# Computed single and combined edits to an 86-residue minibinder against Bacteroidota DinB

The target was damage-inducible protein DinB from Bacteroidota; the sequence shown may be one domain of it. The binder was a helical minibinder of 86 residues.

Target sequence: MTKQYFIELASYNIWANNIVISWLEKISEEQWNQPIVSSFGNIGATVLHIAGAEKVWLDRFEKVESPVWLPHVFKGGKEELIEIWKKASADLKTRMETFDENHLQDTLRIRRLNGEYNESAYFASFAHVFNHSTFHRGQIVTLLRQVGFTDVTSTDMLGYFRK

Starting binder sequence: GKPLSKEEKEKIIKLAMEFVKKNIKQKDKKALKIALKILKLVLKAYISPADAESIVEMIENALKNKMTPKQIEKMLRFRLAALDEE

This is the structural model for those sequences.
Amino acid sequence: MTKQYFIELASYNIWANNIVISWLEKISEEQWNQPIVSSFGNIGATVLHIAGAEKVWLDRFEKVESPVWLPHVFKGGKEELIEIWKKASADLKTRMETFDENHLQDTLRIRRLNGEYNESAYFASFAHVFNHSTFHRGQIVTLLRQVGFTDVTSTDMLGYFRK
Amino acid sequence: GKPLSKEEKEKIIKLAMEFVKKNIKQKDKKALKIALKILKLVLKAYISPADAESIVEMIENALKNKMTPKQIEKMLRFRLAALDEE
Repeated sequence: MTKQYFIELASYNIWANNIVISWLEKISEEQWNQPIVSSFGNIGATVLHIAGAEKVWLDRFEKVESPVWLPHVFKGGKEELIEIWKKASADLKTRMETFDENHLQDTLRIRRLNGEYNESAYFASFAHVFNHSTFHRGQIVTLLRQVGFTDVTSTDMLGYFRK
Repeated sequence: GKPLSKEEKEKIIKLAMEFVKKNIKQKDKKALKIALKILKLVLKAYISPADAESIVEMIENALKNKMTPKQIEKMLRFRLAALDEE
């Protein structure tokens, strides 16, 4: 497993996030806030969870002392949230590019949101953050259809890498 | 905080659903706002203030949009399962 592999996963993550964002920019505030039987209650809360996870994992990789969980503090609108999300995704790629490949097997110790400490290899944490975003992008597609937005396309990873 | 046990999650759901059933037909906006504040205080015994606020806002939105008690309960169960995600 190489640094280049994670740089490519980060690049895919940006590409897929930007496609999803293009859909989110077309829905109304009513659709963004529409309650849906789902993990986070609506599209906006689901996007906030994804952006929050990308940001908090970035902070952990950068050794920020007290990472902020965005869903606990964020009070802005859709446009501000999307800008935070885009920046977090771009910064994750920069972190993969600047990461010393010799440390991929090294242990990262983090404090979880619930206060417990966990340890995992860097490579596993990198894989986790991109897999987590992929999982929740799948939820957003389903939620978009449930609020009547049908102009969704594929974010299939092989479609990205086939170039 | 500590991870919630299964028993604690079920207790939160029971308390929240008692609130929902009592307030599903409430038309007095001031009375509903007071009841939501009380629910938030009850939830804070089990979860962080920020998570309690998030769940109360989700319930308020569900009530405003006339979700059924059964739909709200399912949504609460999904939300509590997601508390451990990051």

Every structure and outcome below was computed; none of these binders was made or tested, so all statements about binding are predictions.

In the starting model, the binder used its third and fourth helices and its C-terminal tail. On helix 3, binder A50 and D51 met target H72, E53 formed a salt bridge with target K75, and N61 and N65 lay near target N33 and P35. On helix 4, binder Q71, M75 and F78 covered target V37, while R79 and A82 lay against target F40. In the tail, binder E85 hydrogen-bonded to target H49 and H136, and E86 reached target R60 and R112. Near the N-terminus, binder P3 touched target N114 and E116. This was the first working design.

1. The first variant carried E86S, in the C-terminal tail. Binder E86 had formed salt bridges with target R60 and R112, packed against R112 and L113, and made a backbone hydrogen bond to W57. The binder carrying E86S was predicted to underperform the working design in binding the target, and the edit was dropped. S86 only grazed R60 and R112, and binder P3 lost its contacts with N114 and E116. Serine is short and uncharged, so the loss of charge pairing with the two arginines probably mattered.

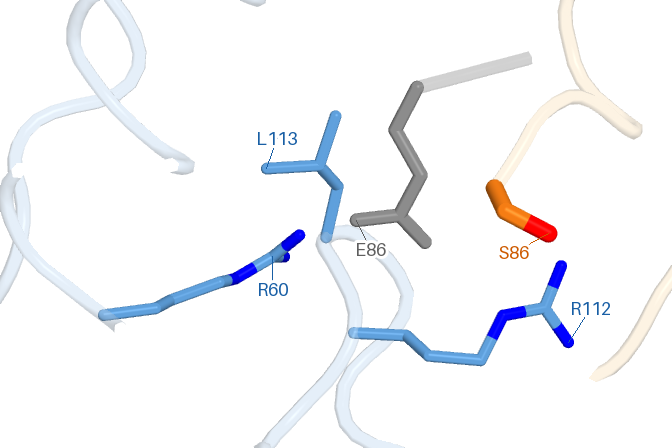
Close-up of E86S with target R60, R112 and L113; the old side chain is gray, the new one orange and the target's residues blue. These views use one predicted model apiece and draw its polar contacts as dashes; a bond that most other predictions lack is treated as absent in the text.

2. The next variant placed a polar, uncharged amide at the same position: E86N. The residue replaced was again the glutamate paired with target R60 and R112. The complex formed by the target and the binder bearing E86N was predicted to be much looser than with the working design, which stayed unchanged. N86 kept packing only against target L113, and binder P3 lost N114. Asparagine has no negative charge to offer the arginines, which likely contributed.

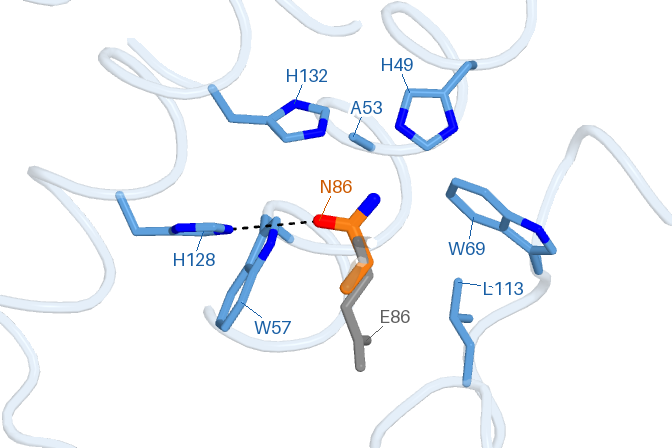
Close-up of E86N with target H49, A53, W57, W69, L113, H128 and H132.

3. E86R reversed the charge at this position, again replacing the glutamate that bridged target R60 and R112. If tested, E86R should come out far behind the working design, and it was not kept. R86 packed against target W69 and L113, but both salt bridges were gone, as were binder P3's contacts with N114 and E116. A positive side chain near two target arginines would be expected to meet repulsion rather than attraction.

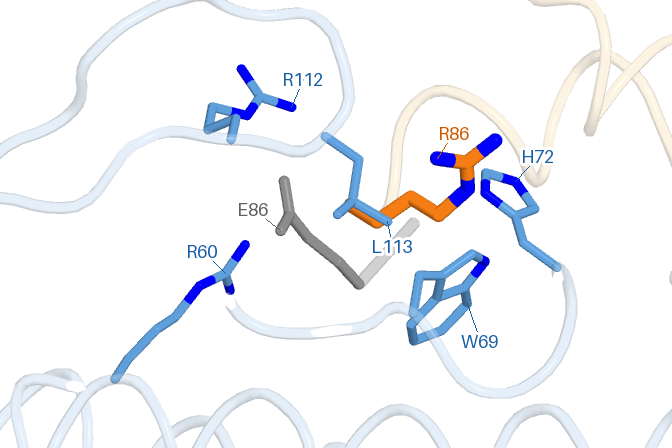
Close-up of E86R with target R60, W69, H72, R112 and L113.

4. A82G changed a residue near the end of helix 4, where the small methyl group of binder A82 had rested against target F40. The binder carrying A82G was predicted to underperform the working design in binding the target, so alanine was retained. G82 had no lasting contact with the target. The likely reason is that glycine has no side chain with which to cover the aromatic ring.

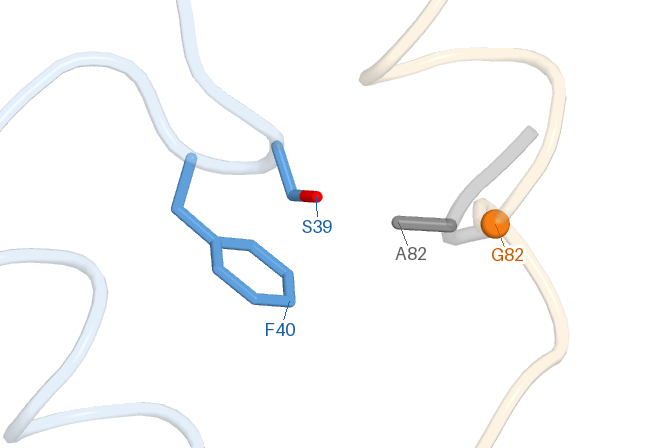
Close-up of A82G with target S39 and F40.

5. K74A shortened a helix 4 side chain that had made only marginal contact with target V37. The complex formed by the target and the binder bearing K74A was predicted to be looser than with the working design, and lysine stayed in place. A74 still made only marginal contact with V37. The visible changes lay elsewhere: binder E86 lost its backbone hydrogen bond to W57, its salt bridge with R60 and its packing on R112, while gaining contact with W69. The contacts at position 74 do not explain why the tail shifted.

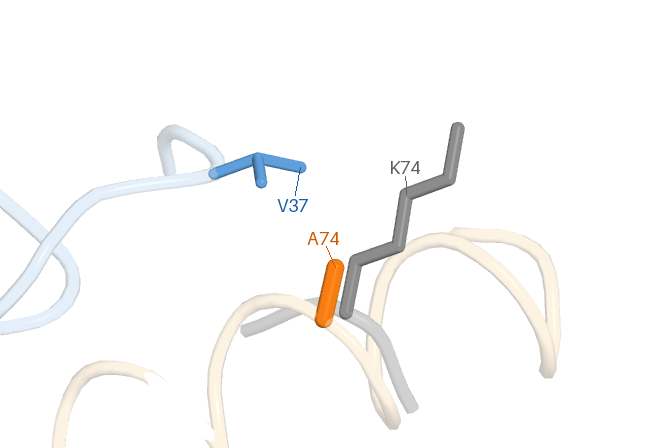
Close-up of K74A with target V37.

6. K74R tried a different long, positively charged side chain at the same site, where lysine had only brushed target V37. If tested, K74R should come out level with the working design, which was left as it was. R74 touched V37 just as lightly, and a backbone-to-backbone hydrogen bond appeared between binder G1 and target N114. Keeping the positive charge may be why this change was tolerated.

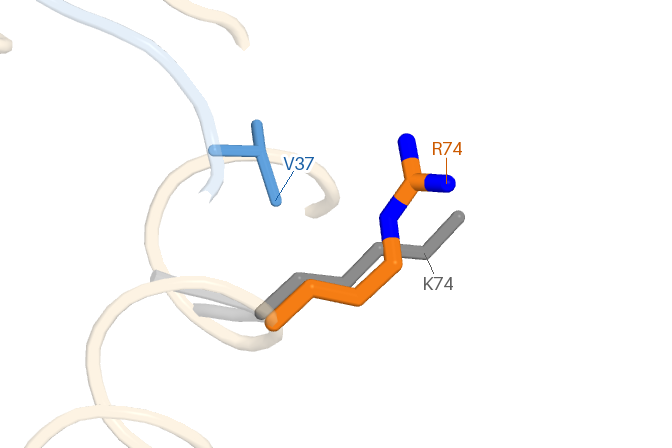
Close-up of K74R with target V37.

7. This variant combined A50I + K74Y + R79K. Binder A50 had packed against target H72, K74 had brushed V37, and R79 had lain against F40. The binder carrying the three edits was predicted to underperform the working design by a wide margin, and none was kept. I50 still packed on H72 and Y74 now packed on V37, but K79 made only slight contact with S39. Binder D51 lost its hydrogen bond to H72, and P3 lost N114 and E116. Those losses fit the poorer prediction, but the edits came together and cannot be ranked by blame.

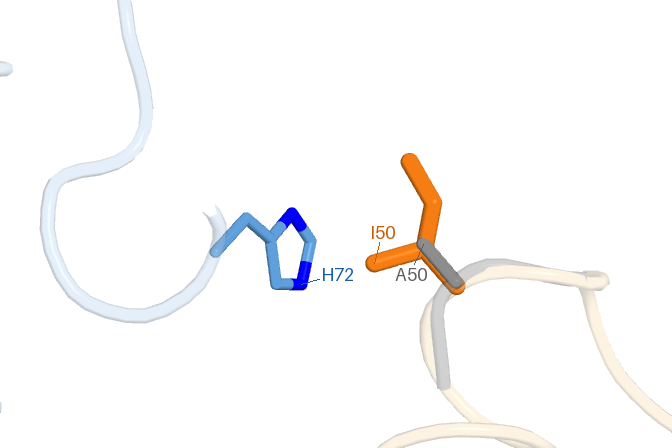
Close-up of A50I with target H72, with the old binder laid onto the new pose.

8. This variant combined A50S + M58I + E85S. Binder A50 had packed on target H72, M58 on G41, and E85 had hydrogen-bonded to H49 and H136. The complex formed by the target and the binder bearing these edits was predicted to be far looser than with the working design, which was retained. The modelled placement was too uncertain for the new contacts to be read. The structure therefore gives no reliable reason, and no single edit can be held responsible.

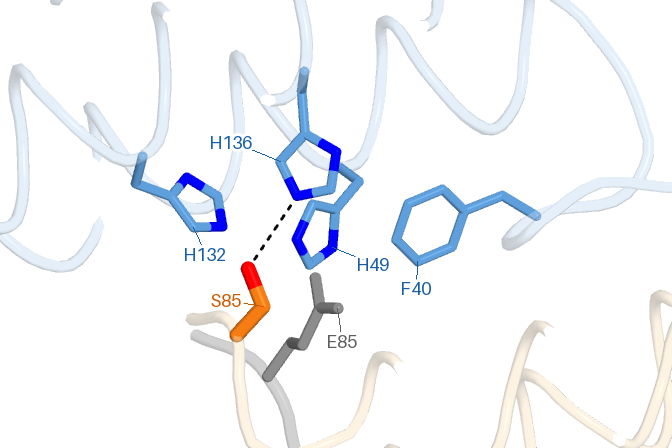
Close-up of E85S with target F40, H49, H132 and H136.

9. D84N changed a tail residue whose backbone had hydrogen-bonded to target R112. The edit swapped an acid for an amide of similar size. If tested, D84N should come out ahead of the working design, and it was carried forward. N84 lay lightly against target R112, L113 and N114, and the backbone hydrogen bond was no longer present. The contacts do not account for the gain; removing one negative charge from a tail that already holds two glutamates may have helped.

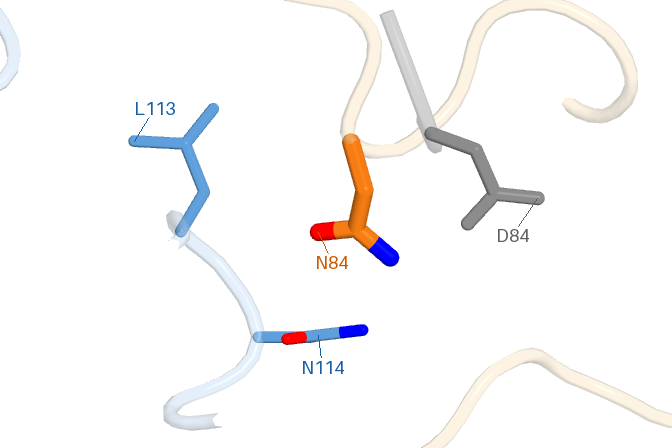
Close-up of D84N with target L113 and N114.

10. G1S was made on the design now carrying D84N. Binder G1, at the N-terminus, had shared a backbone-to-backbone hydrogen bond with target N114. The binder carrying G1S was predicted to match the working design in binding the target, and the edit was not carried forward. The S1 side chain hydrogen-bonded to the backbone of N114 instead. One polar contact thus replaced another, which fits the lack of change.

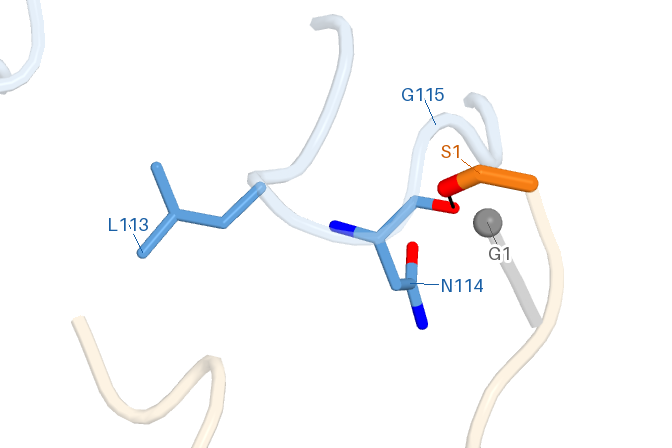
Close-up of G1S with target L113, N114 and G115.

11. F78L replaced an aromatic side chain on helix 4 that had packed against target V37 and S38. The complex formed by the target and the binder bearing F78L was predicted to be tighter than with the working design, and leucine was kept alongside N84. L78 packed against the same two residues, so the contact list does not explain the gain. A smaller aliphatic side chain may simply fit better beside the valine.

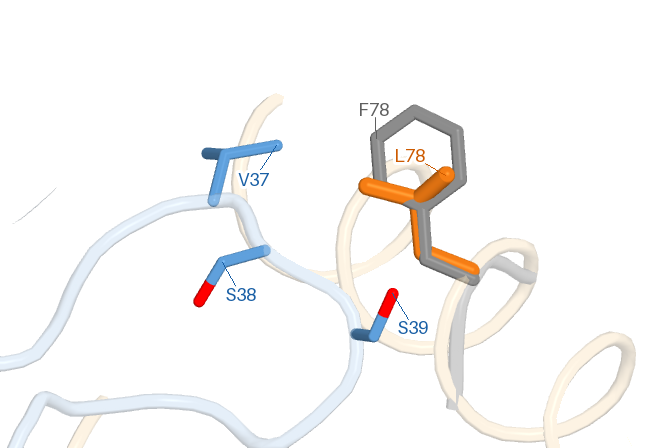
Close-up of F78L with target V37, S38 and S39.

12. E85L exchanged a charged tail residue for a greasy one of moderate size. In the working design of this stage, binder E85 hydrogen-bonded to target H136. If tested, E85L should come out far behind the working design, and glutamate was retained. L85 held no lasting contact. Binder E53 lost its salt bridge with target K75, and E86 lost contacts with R112 and L113. Leucine cannot form the hydrogen bond that the histidine had received from glutamate's side of the interface, a likely part of the loss.

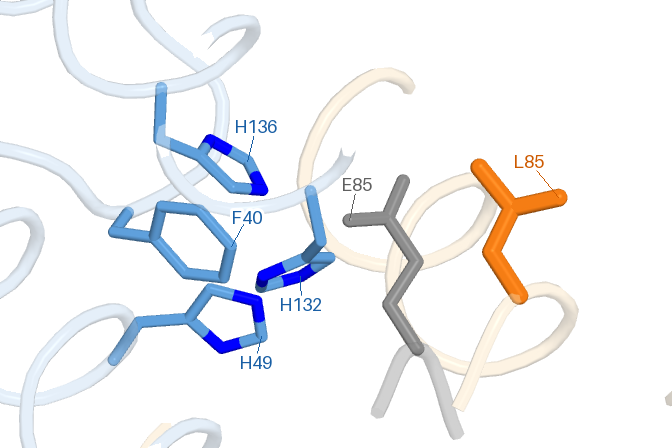
Close-up of E85L with target F40, H49, H132 and H136.

13. E53Y altered helix 3, where binder E53 had formed a salt bridge with target K75. The binder carrying E53Y was predicted to underperform the working design by a wide margin, and it was set aside. Y53 made a hydrogen bond to K75, and binder N84 regained a backbone hydrogen bond to R112, but D51 lost its bond to H72. Tyrosine is normally neutral, so it probably could not replace the attraction between glutamate and lysine.

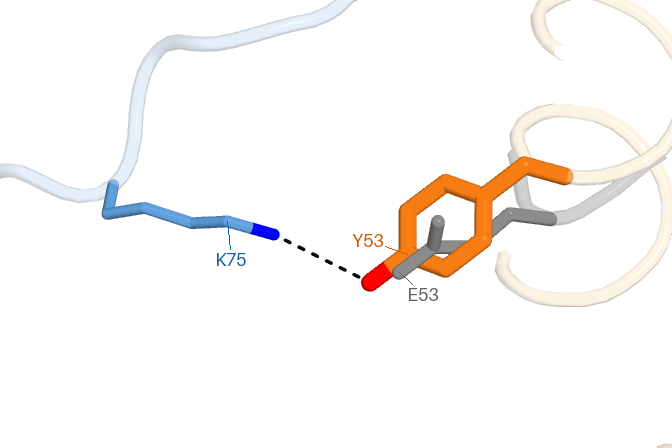
Close-up of E53Y with target K75.

14. This variant combined G1S + A50E + N65H. Binder G1 had only grazed target N114 and E116, A50 had packed on H72, and N65 on P35. The complex formed by the target and the binder bearing these edits was predicted to be tighter than with the working design, and all three were carried forward. S1 formed a backbone-to-backbone hydrogen bond with L113, E50 still packed on H72, H65 still packed on P35, and P3 touched N114. The acidic E50 may suit the polar histidine, but the gain belongs to the set; G1S alone had earlier been level.

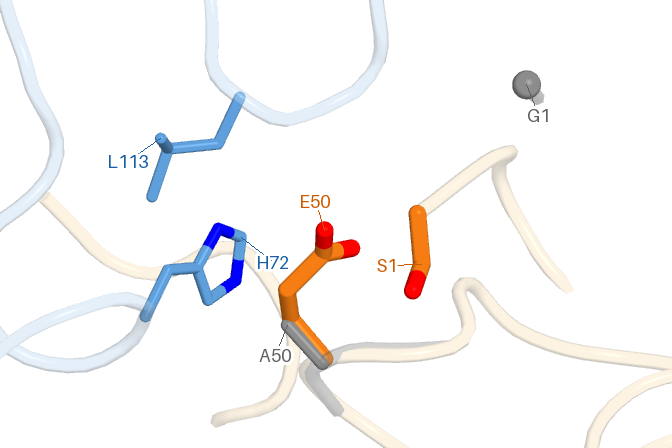
Close-up of G1S and A50E with target H72 and L113, with the old binder laid onto the new pose.

15. This variant combined S48V + N61M + E85H. Binder S48 had grazed target H72, N61 had hydrogen-bonded to the backbone of N33, and E85 had bonded to H49 and H136 while packing on H49. If tested, the combination should come out behind the working design, and it was not kept. V48 changed little, M61 only skimmed N33 and P35, and H85 lightly touched H49, W69 and L113. The lost polar contacts at 61 and 85 fit the result, though their shares cannot be separated.

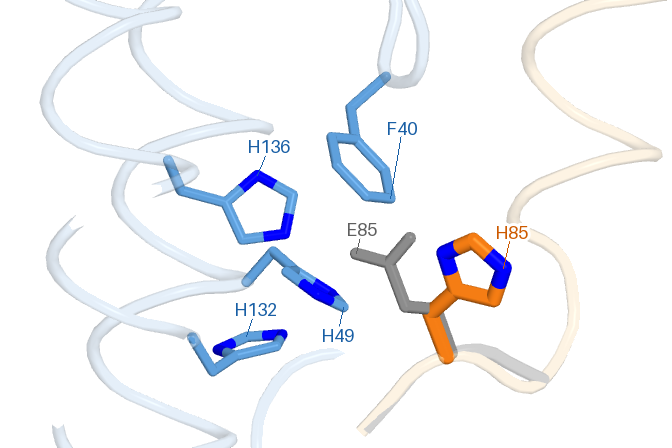
Close-up of E85H with target F40, H49, H132 and H136.

16. P3I changed a residue in the N-terminal loop that had packed against target N114. The binder carrying P3I was predicted to match the working design in binding the target, which kept its proline. I3 packed against N114 as before. One nonpolar side chain replaced another with the same contact, consistent with an unchanged prediction.

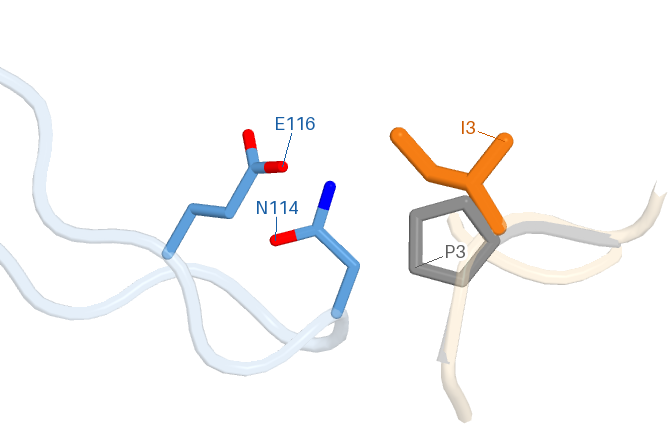
Close-up of P3I with target N114 and E116.

17. E86L tested a greasy side chain in the tail. By this stage binder E86 formed salt bridges with target R60 and R112, hydrogen-bonded to W57, H128 and L113, and packed on W69, R112 and L113. The complex formed by the target and the binder bearing E86L was predicted to be far looser than with the working design, so glutamate remained. L86 packed on A53, W69 and L113 and made backbone hydrogen bonds to R60 and L113, but both salt bridges vanished. The added nonpolar contact probably did not repay the lost charge pairing.

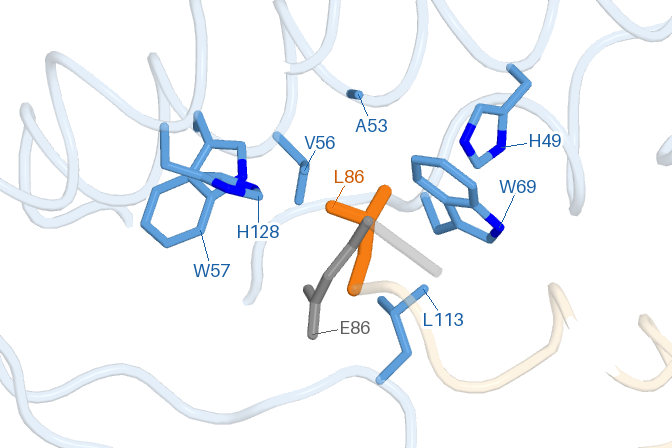
Close-up of E86L with target H49, A53, V56, W57, W69, L113 and H128.

The best design overall was the one carrying D84N, F78L, G1S, A50E and N65H. It was predicted to bind far better than the starting design.

Final binder sequence: SKPLSKEEKEKIIKLAMEFVKKNIKQKDKKALKIALKILKLVLKAYISPEDAESIVEMIENALKHKMTPKQIEKMLRLRLAALNEE

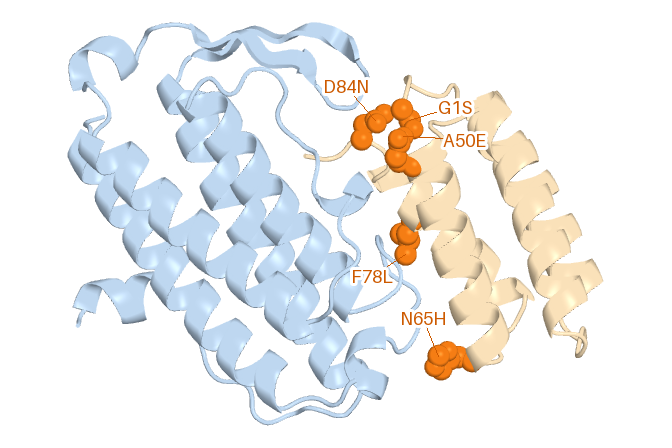
The whole final complex, with the target pale blue, the binder pale orange and the side chains that differ from the start shown as orange spheres.

The predictions favor a binder that answers this target's positive and polar patches with acids. Position 86 gave the clearest case: glutamate faced target R60 and R112, and serine, asparagine, arginine and leucine were all predicted to be worse. Glutamate was also favored at 85, near target H49 and H136; leucine alone was poor there, while serine and histidine failed only in combinations. At 53, glutamate's charge pairing with target K75 was favored over tyrosine's hydrogen bond. More acid was not always better, since asparagine was favored over aspartate at 84.

Helix 4 needs modest nonpolar side chains against the target loop around V37 and F40: leucine was favored over phenylalanine at 78, and alanine over glycine at 82. At 74, arginine was as good as lysine and alanine was worse, so a long, positive side chain is the safer choice. The N-terminal positions 1 and 3 tolerated single changes. Glutamate at 50 and histidine at 65 are promising but unproven individually, because they were tried only together with G1S. The main things to avoid are uncharged, greasy or positive replacements at 86, loss of the acid at 53 or 85, and removal of the small side chain at 82.